Interviewer: The target is a YpoC family protein from Bacillaceae: MSENMKKLQVPIELFHPFFFSEKEISLDLPEQISETGENFYYELLFYNGIEANRPWTNPERFVALIQDEWFNVKPIIEEMHHQRKKDGIKEAMKKAIGLFLQFLYWSNGKPVFLKEQLVFGEIRIKPVNLEERVGFIISRPSLYHSYVQLCELMIEQEKLFAKNIMIKKASSRS

The starting nanobody, numbered sequentially along its chain, is: QVQLQESGGGLVQPGGSLRLSCAASGTIARILLMGWYRQAPGKERELVASIASSGLANYAESVEGRFTISRDNVKNTLYLQMNSLKPEDTAMYYCRDEFRESWGQGTQVTVSS

This is the structural model for those sequences.
């Protein structure tokens, strides 16, 4: 019995060479909750027309999962910097930047959309100077400063989204 | 999986005070948004107050000025100081992790003459 691997096209909406070096990707199609290892798993399915969860339609729970994964990833990246493991840092940062982009887009009710320029013009709830800051981080992912900036972006998005949800719940019949 | 445990409820006379606590346990990241809800018999559960990890708080109109929500981010513990209690504050009080949609089991507050 072979593994349950499926080949999918990387949709144009997700094609960015930092995240995908090939136009095809092989995915294991296990339970959706257990797929926090592959960046943009839900978007890969969505843009390929495959039925699955849509985190951006009910983002609170999925953002909490992102935050728990980020909590797990931070000490790993910090230890890699301490030990100067440059190759490991880039791969861990690719995962971490993916976590931030999923958080960013889902908190705005949208699936991740990367196109070559990473332009966030249609994102309302976002940190200031986002394009420049993300561009720097992706261009220099192994720098400690890039990790520090990513931590700042995560905290800024936390505050923005938590405030948005607090206001929403205060005004609704929940 | 986060687990929430409320405490501090009890019987109190009108005009009195109580302080509720909600302890969160589990291996989890900092809880981004927590809330206190209450449900009186035969009524819908309603949001009383909420607080973000930044310390920003919001209150229902019916309790503003009388209740104060606070939190300890290190312990993931939520508090509700309830002053000038009225009989209409009588309810089961629940804390909630808003993002994980997790509830505590509740603590009863009874305000009676």
């Amino acid at each position: 019995m072979s593994e349950n691997m499926k080949k999918l096209q990387v949709p144009i909406e997700l094609f960015h060479p930092f995240f995908f070096s090939e136009k095809e990707i092989s995915l294991d199609l296990p339970e959706q909750i257990s797929e926090t290892g592959e960046n943009f798993y839900y978007e890969l399915l969505f843009y390929n027309g495959i039925e699955a969860n849509r985190p951006w339609t009910n983002p609170e729970r999925f953002v909490a999962l992102i935050q728990d994964e980020w909590f797990n990833v931070k000490p790993i990246i910090e230890e890699m910097h301490h030990q100067r493991k440059k190759d490991g840092i880039k791969e861990a940062m690719k995962k971490a930047i993916g976590l931030f982009l999923q958080f960013l887009y889902w908190s705005n009710g949208k699936p991740v959309f990367l196109k070559e320029q990473l332009v966030f013009g249609e994102i309302r709830i976002k940190p200031v100077n986002l394009e420049e800051r993300v561009g720097f981080i992706i261009s220099r992912p192994s720098l400690y400063h890039s990790y520090v900036q990513l931590c700042e972006l995560m905290i800024e998005q936390e505050k923005l989204f938590a405030k948005n949800i607090m206001i929403k719940k205060a005004s609704s019949r929940s | 999986q986060v687990q929430l445990q409320e405490s501090g409820g009890g019987l109190v006379q009108p005009g009195g005070s109580l302080r509720l606590s909600c302890a969160a346990s589990g291996t989890i990241a900092r809880i981004l948004l927590m809330g206190w809800y209450r449900q009186a018999p035969g009524k819908e559960r309603e949001l009383v107050a909420s607080i973000a990890s930044s310390g920003l708080a919001n209150y229902a109109e019916s309790v503003e000025g009388r209740f104060t929500i606070s939190r300890d981010n290190v312990k993931n513990t939520l508090y509700l100081q309830m002053n000038s209690l009225k009989p209409e504050d009588t309810a089961m009080y629940y804390c909630r992790d808003e993002f994980r949609e997790s509830w505590g089991q509740g603590t009863q507050v009874t305000v009676s003459s």

Every structure and binding effect here is computed, and none is measured.

The first trial is I to D at position 28, in the binder's CDR1, where the isoleucine grazes the target's D68 and F71. Does the model tighten or loosen the complex?

Designer: It loosens it greatly, leaving no reliable pose. The aspartate probably brings negative charge too near D68. The starting design stays the parent, our running best.

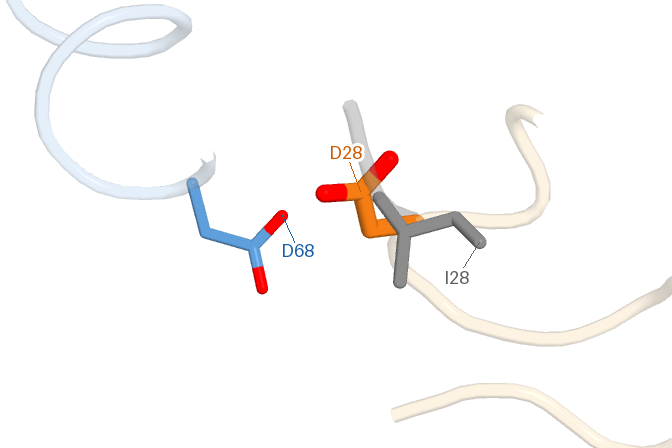
I to D at position 28 beside target D68, overlaid on the parent's pose, with the old side chain gray, the new orange and target residues blue. These views use one predicted model apiece and draw its polar contacts as dashes; the text goes by what most predictions agree on, which may be fewer bonds.

Interviewer: Next is R to F at position 96, in CDR3. The arginine sits near the target's K169, another positive charge. Would the predicted complex be more or less stable?

Designer: Much less stable, with no dependable placement. The contacts don't explain that, since removing a repulsion should help. Perhaps the arginine supports the binder's own loop.

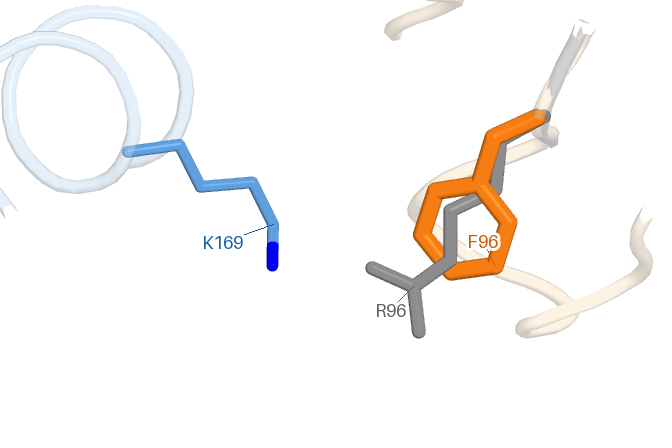
R to F at position 96 near target K169, overlaid on the parent's pose.

Interviewer: Take A to D at position 29, L to I at 32 and E to D at 101. A29 rests on the target's Q67 and F71, with a backbone hydrogen bond to D68. L32 lies against Q67 and E158, and E101 brushes the target's N58. Would I regret ordering this?

Designer: Probably; predicted binding is far worse, and the pose becomes uncertain. An aspartate beside D68 is a plausible cause, but these edits can't be judged separately.

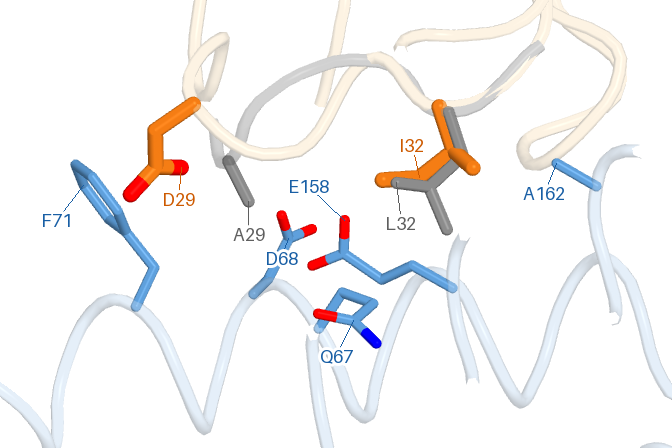
A to D at 29 and L to I at 32 near target Q67, D68, F71 and E158, overlaid on the parent's pose.

Interviewer: Now L to F at position 32, R to K at 96 and R to W at 100. L32 meets the target's Q67 and E158, R96 neighbors K169, and R100 covers A64 and forms a salt bridge with D68. Is the modelled complex tighter or looser?

Designer: Far looser, with no clear docking position. Tryptophan can't keep that salt bridge, and both new rings may crowd the interface.

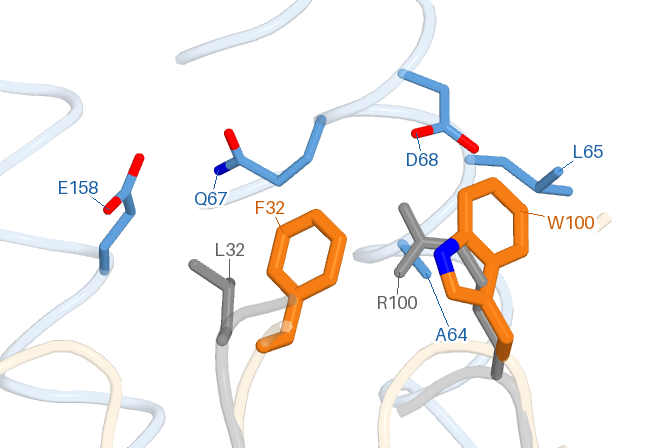
L to F at 32 and R to W at 100 near target A64, Q67, D68 and E158, overlaid on the parent's pose.

Interviewer: What about S to T at position 54, in CDR2, where the serine leans on the target's K159? Is the complex expected to be more or less stable?

Designer: Less stable. Threonine still touches K159, so the contacts offer no explanation. Its branched side chain may suit the loop's shape less well.

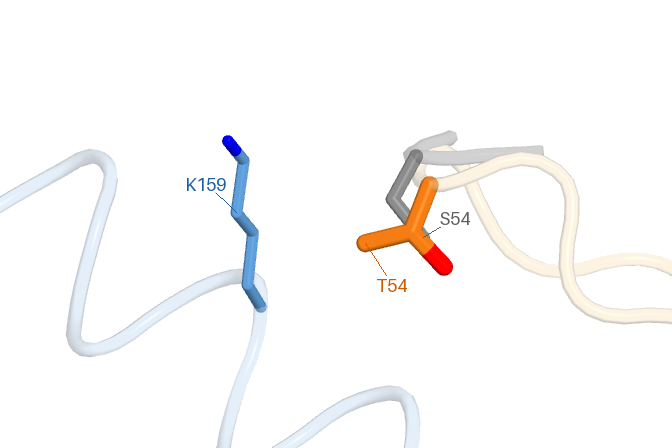
S to T at position 54 beside target K159.

Interviewer: Consider R to Y at position 30 with L to Q at 33, both in CDR1. R30 makes a salt bridge with the target's E158, and L33 nestles against I165 and M166. Is that an order I'd regret?

Designer: Probably; computed binding falls sharply, and no trustworthy pose emerges. The pair removes a charge partner and puts a polar amide against a greasy patch. Either could be responsible.

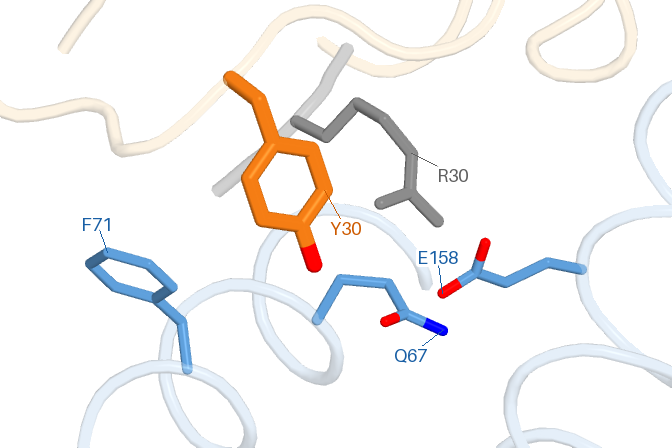
R to Y at position 30 near target Q67, F71 and E158, overlaid on the parent's pose.

Interviewer: Then L to N at position 33 alone, at that same contact with the target's I165 and M166. Does it tighten or loosen the predicted complex?

Designer: It loosens it severely, and the model can't settle on a placement. Asparagine is shorter and polar, so I infer that this patch needs leucine's hydrophobic cover.

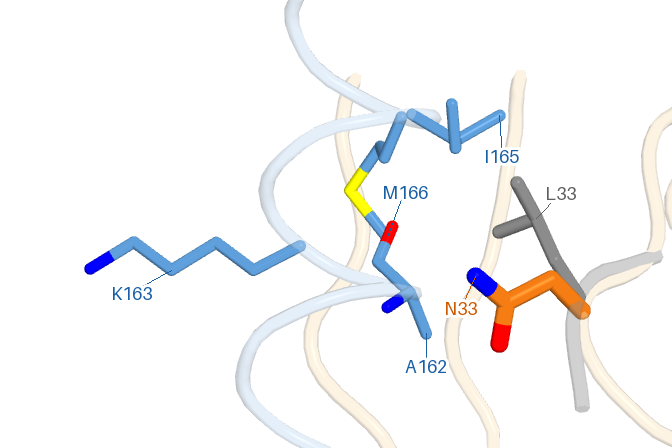
L to N at position 33 near target I165 and M166, overlaid on the parent's pose.

Interviewer: Suppose we make A to I at position 29, where the alanine sits against the target's Q67 and F71 and its backbone bonds to D68. More or less stable in the model?

Designer: Much less stable, without a convincing pose. The loop probably lies too close to the target's helix here to fit a bulky, branched side chain.

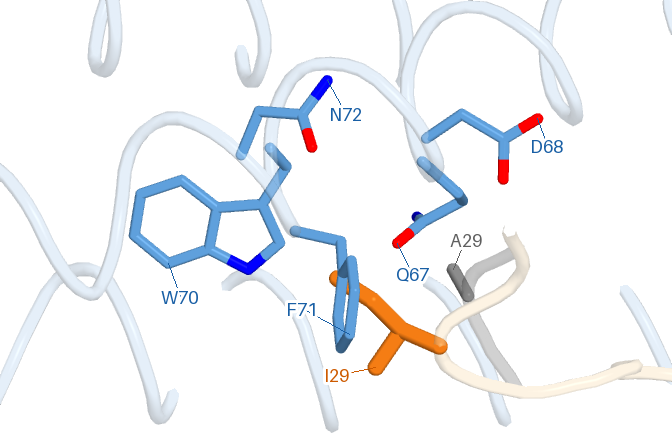
A to I at position 29 near target Q67, D68 and F71, overlaid on the parent's pose.

Interviewer: This trial combines A to M at position 29, S to Y at 54 and R to Q at 100. On the target, A29 touches Q67, D68 and F71, S54 touches K159, and R100 touches A64 and pairs with D68. Would I be sorry I ordered it?

Designer: Probably; expected binding is much worse, and the arrangement is unresolved. Two small residues grow and a charge disappears, so crowding and the missing salt bridge are both suspects.

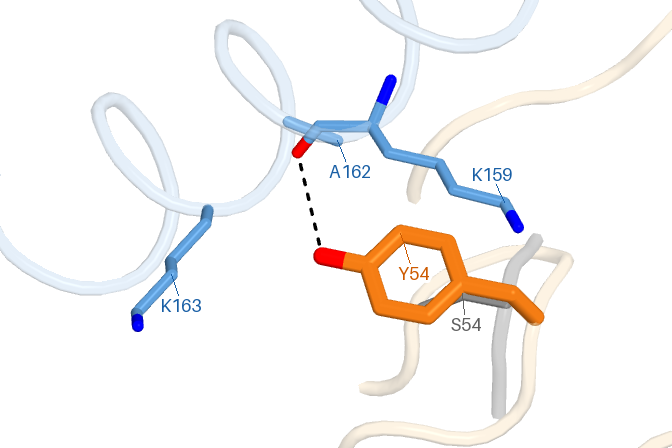
S to Y at position 54 near target K159, A162 and K163.

Interviewer: How about I to F at position 28, L to S at 56 and E to Q at 101? I28 skims the target's D68 and F71, L56 lies on K163 and M166, and E101 just reaches the target's N58. Tighter or looser, as computed?

Designer: Far looser, with no firm pose. I suspect serine is too small and polar to cover M166, though this trial doesn't isolate it.

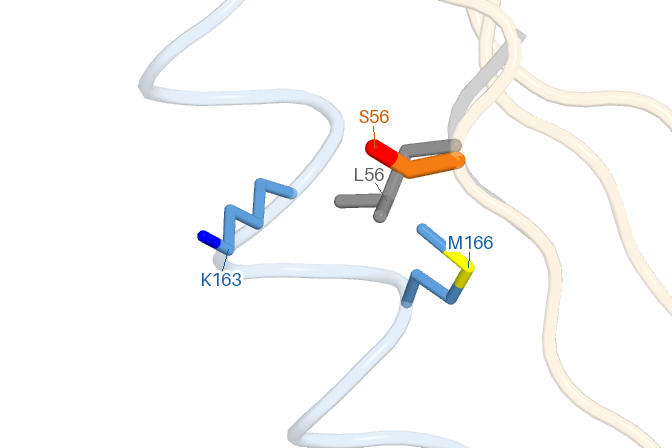
L to S at position 56 near target K163 and M166.

Interviewer: Next come R to F at position 30 and R to Y at 100. These arginines form salt bridges with the target's E158 and D68, respectively. What happens to predicted stability?

Designer: It drops steeply, and the binder has no assured position. Neutral rings can't balance those acidic residues, which suggests that at least one of the bridges matters.

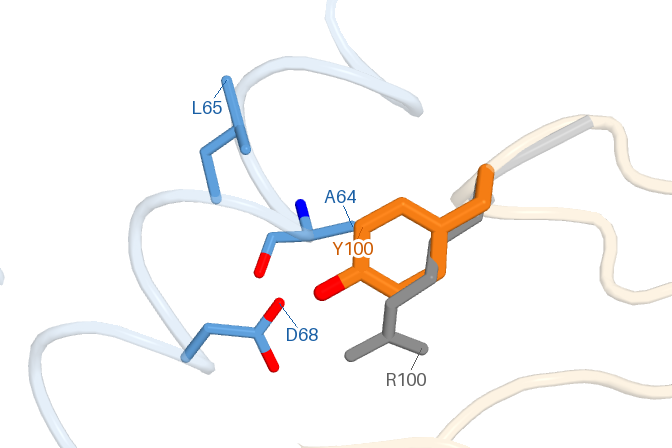
R to Y at position 100 near target A64, L65 and D68, overlaid on the parent's pose.

Interviewer: Take L to R at position 32, S to W at 54 and F to W at 99. L32 contacts the target's Q67 and E158, and S54 contacts K159. F99 sits among E60, V63, F161 and I165, with a backbone hydrogen bond to R61's backbone. Would I regret this one?

Designer: Probably; modelled binding is far weaker, with no credible pose. All three side chains get larger, so they may overfill spaces that already fit.

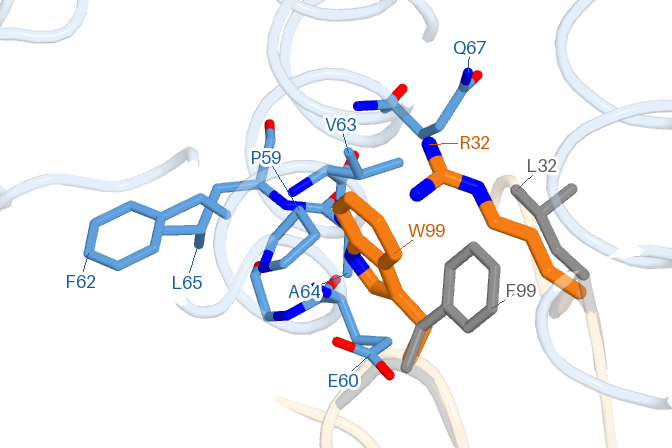
F to W at 99 and L to R at 32 near target E60, R61, V63 and Q67, overlaid on the parent's pose.

Interviewer: Now I to H at position 28 and S to M at 50, in CDR2. I28 lightly touches the target's D68 and F71, and S50 hardly reaches M166. Does the pair tighten or loosen the modelled complex?

Designer: It tightens it greatly, and this becomes the parent. H28 keeps the same light contacts, while M50 lies against M166 and K169. A long, flexible hydrophobic side chain plausibly fills spare room there, although histidine may contribute too.

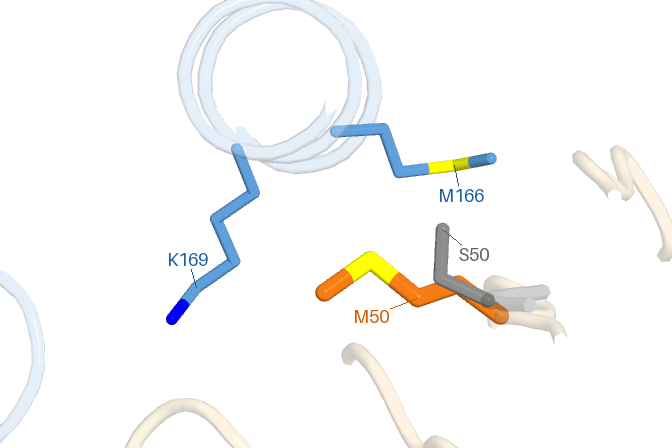
S to M at position 50 beside target M166 and K169.

Interviewer: On that parent, try L to T at position 33, Y to R at 59 and E to R at 98. L33 covers the target's I165 and M166, Y59 has no lasting contact, and E98 forms a salt bridge with K169. More or less stable, by prediction?

Designer: Much less stable, and the binder docks differently. T33 hydrogen-bonds to the target's N72, R59's backbone bonds to K85, and R98 grazes P75. Losing hydrophobic cover and reversing the charge opposite K169 could each undermine the original pose.

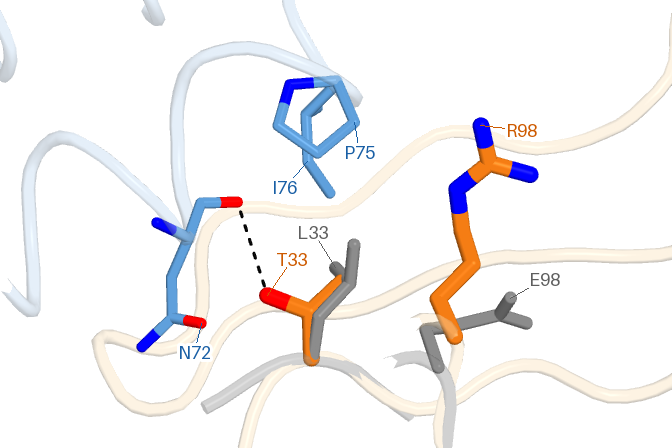
L to T at 33 and E to R at 98 near target N72, P75 and I76, with the old binder overlaid on the new pose.

Interviewer: What about A to T at position 57, in CDR2, where the alanine only brushes the target's M166? Would I regret ordering it?

Designer: No, it improves predicted binding, so we carry it forward. T57 still only brushes M166, but the binder's T27 gains a hydrogen bond to the target's D68, and M50 reaches A170. The benefit may come indirectly, through a small shift in how the binder sits.

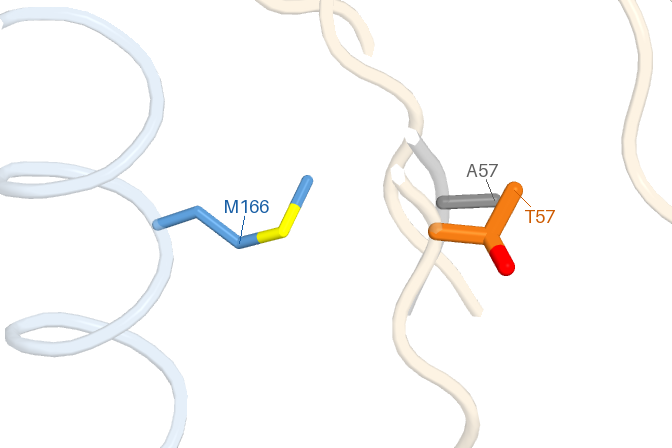
A to T at position 57 beside target M166.

Interviewer: Then A to N at position 29 with F to M at 99. In this parent, A29 touches the target's Q67, D68 and F71, and F99 touches E60, V63, F161 and I165. Does the computed complex tighten or loosen?

Designer: It loosens, so the parent stays. N29 keeps Q67 and hydrogen-bonds to D68 but leaves F71. M99 gains A162 and a backbone bond to R61 but leaves V63. The binder's R30 gains a backbone bond to Q67, while T27 loses its bond to D68. The new hydrogen bonds apparently don't repay what is lost.

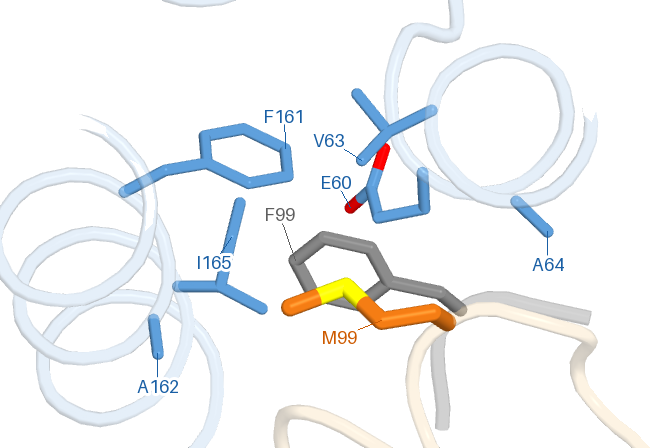
F to M at position 99 among target E60, V63, F161, A162 and I165.

Interviewer: Consider H to F at position 28, I to Y at 51 and S to I at 53. H28 now rests on the target's F71, I51 skims M166, and S53 has no regular contact. Would the predicted complex be more or less stable?

Designer: More stable, so all three edits are kept. F28 stays on F71, Y51 has no persistent contact, and I53 settles against K159. The binder's L32 reaches F103, and R30 gains a backbone bond to Q67, though it nears the like-charged K74. T27 loses its bond to D68. Aromatic packing and cover for the lysine's hydrocarbon stem may both help. F28 also appeared in the set with S56 and Q101, which suggests it wasn't the main problem there.

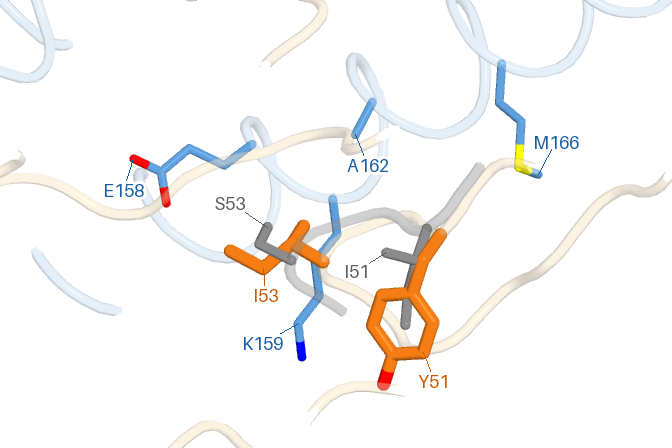
S to I at 53 and I to Y at 51 near target E158, K159, A162 and M166.

Interviewer: Which design is best overall?

Designer: That one, which carries F28, M50, Y51, I53 and T57. It has a confidently modelled interface and is predicted to bind far better than the start.

Its sequence is: QVQLQESGGGLVQPGGSLRLSCAASGTFARILLMGWYRQAPGKERELVAMYAISGLTNYAESVEGRFTISRDNVKNTLYLQMNSLKPEDTAMYYCRDEFRESWGQGTQVTVSS

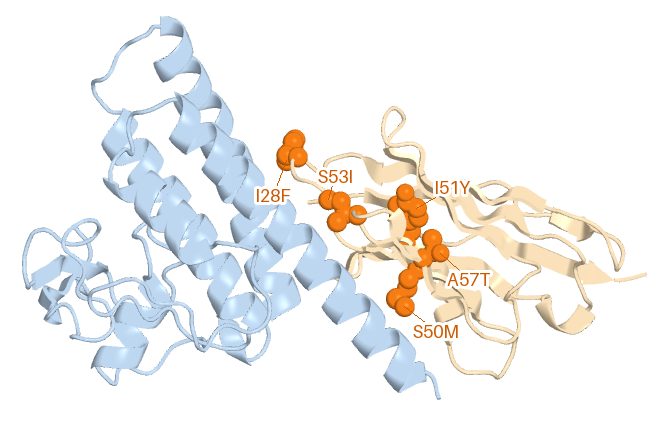
The whole final complex, with the target pale blue, the binder pale orange and side chains that differ from the start as orange spheres.

Interviewer: What does this target want from a binder?

Designer: The predictions favor hydrophobic cover along its helices. Binder L33, M50 and L56 surround the target's M166, and F99 sits among V63, F161 and I165. L32 meets Q67 and F103, F28 meets F71, and I53 meets K159. They also favor keeping the charge pairs: binder R30 with target E158, R100 with D68, and E98 with K169. Most of those preferences rest on contacts and combined edits.

The single edits give firmer guidance. The predictions favor alanine at 29, leucine at 33, serine at 54, threonine at 57 and arginine at 96, despite the nearby K169. They argue against negative charge at 28, branched bulk at 29 and a small polar residue at 33.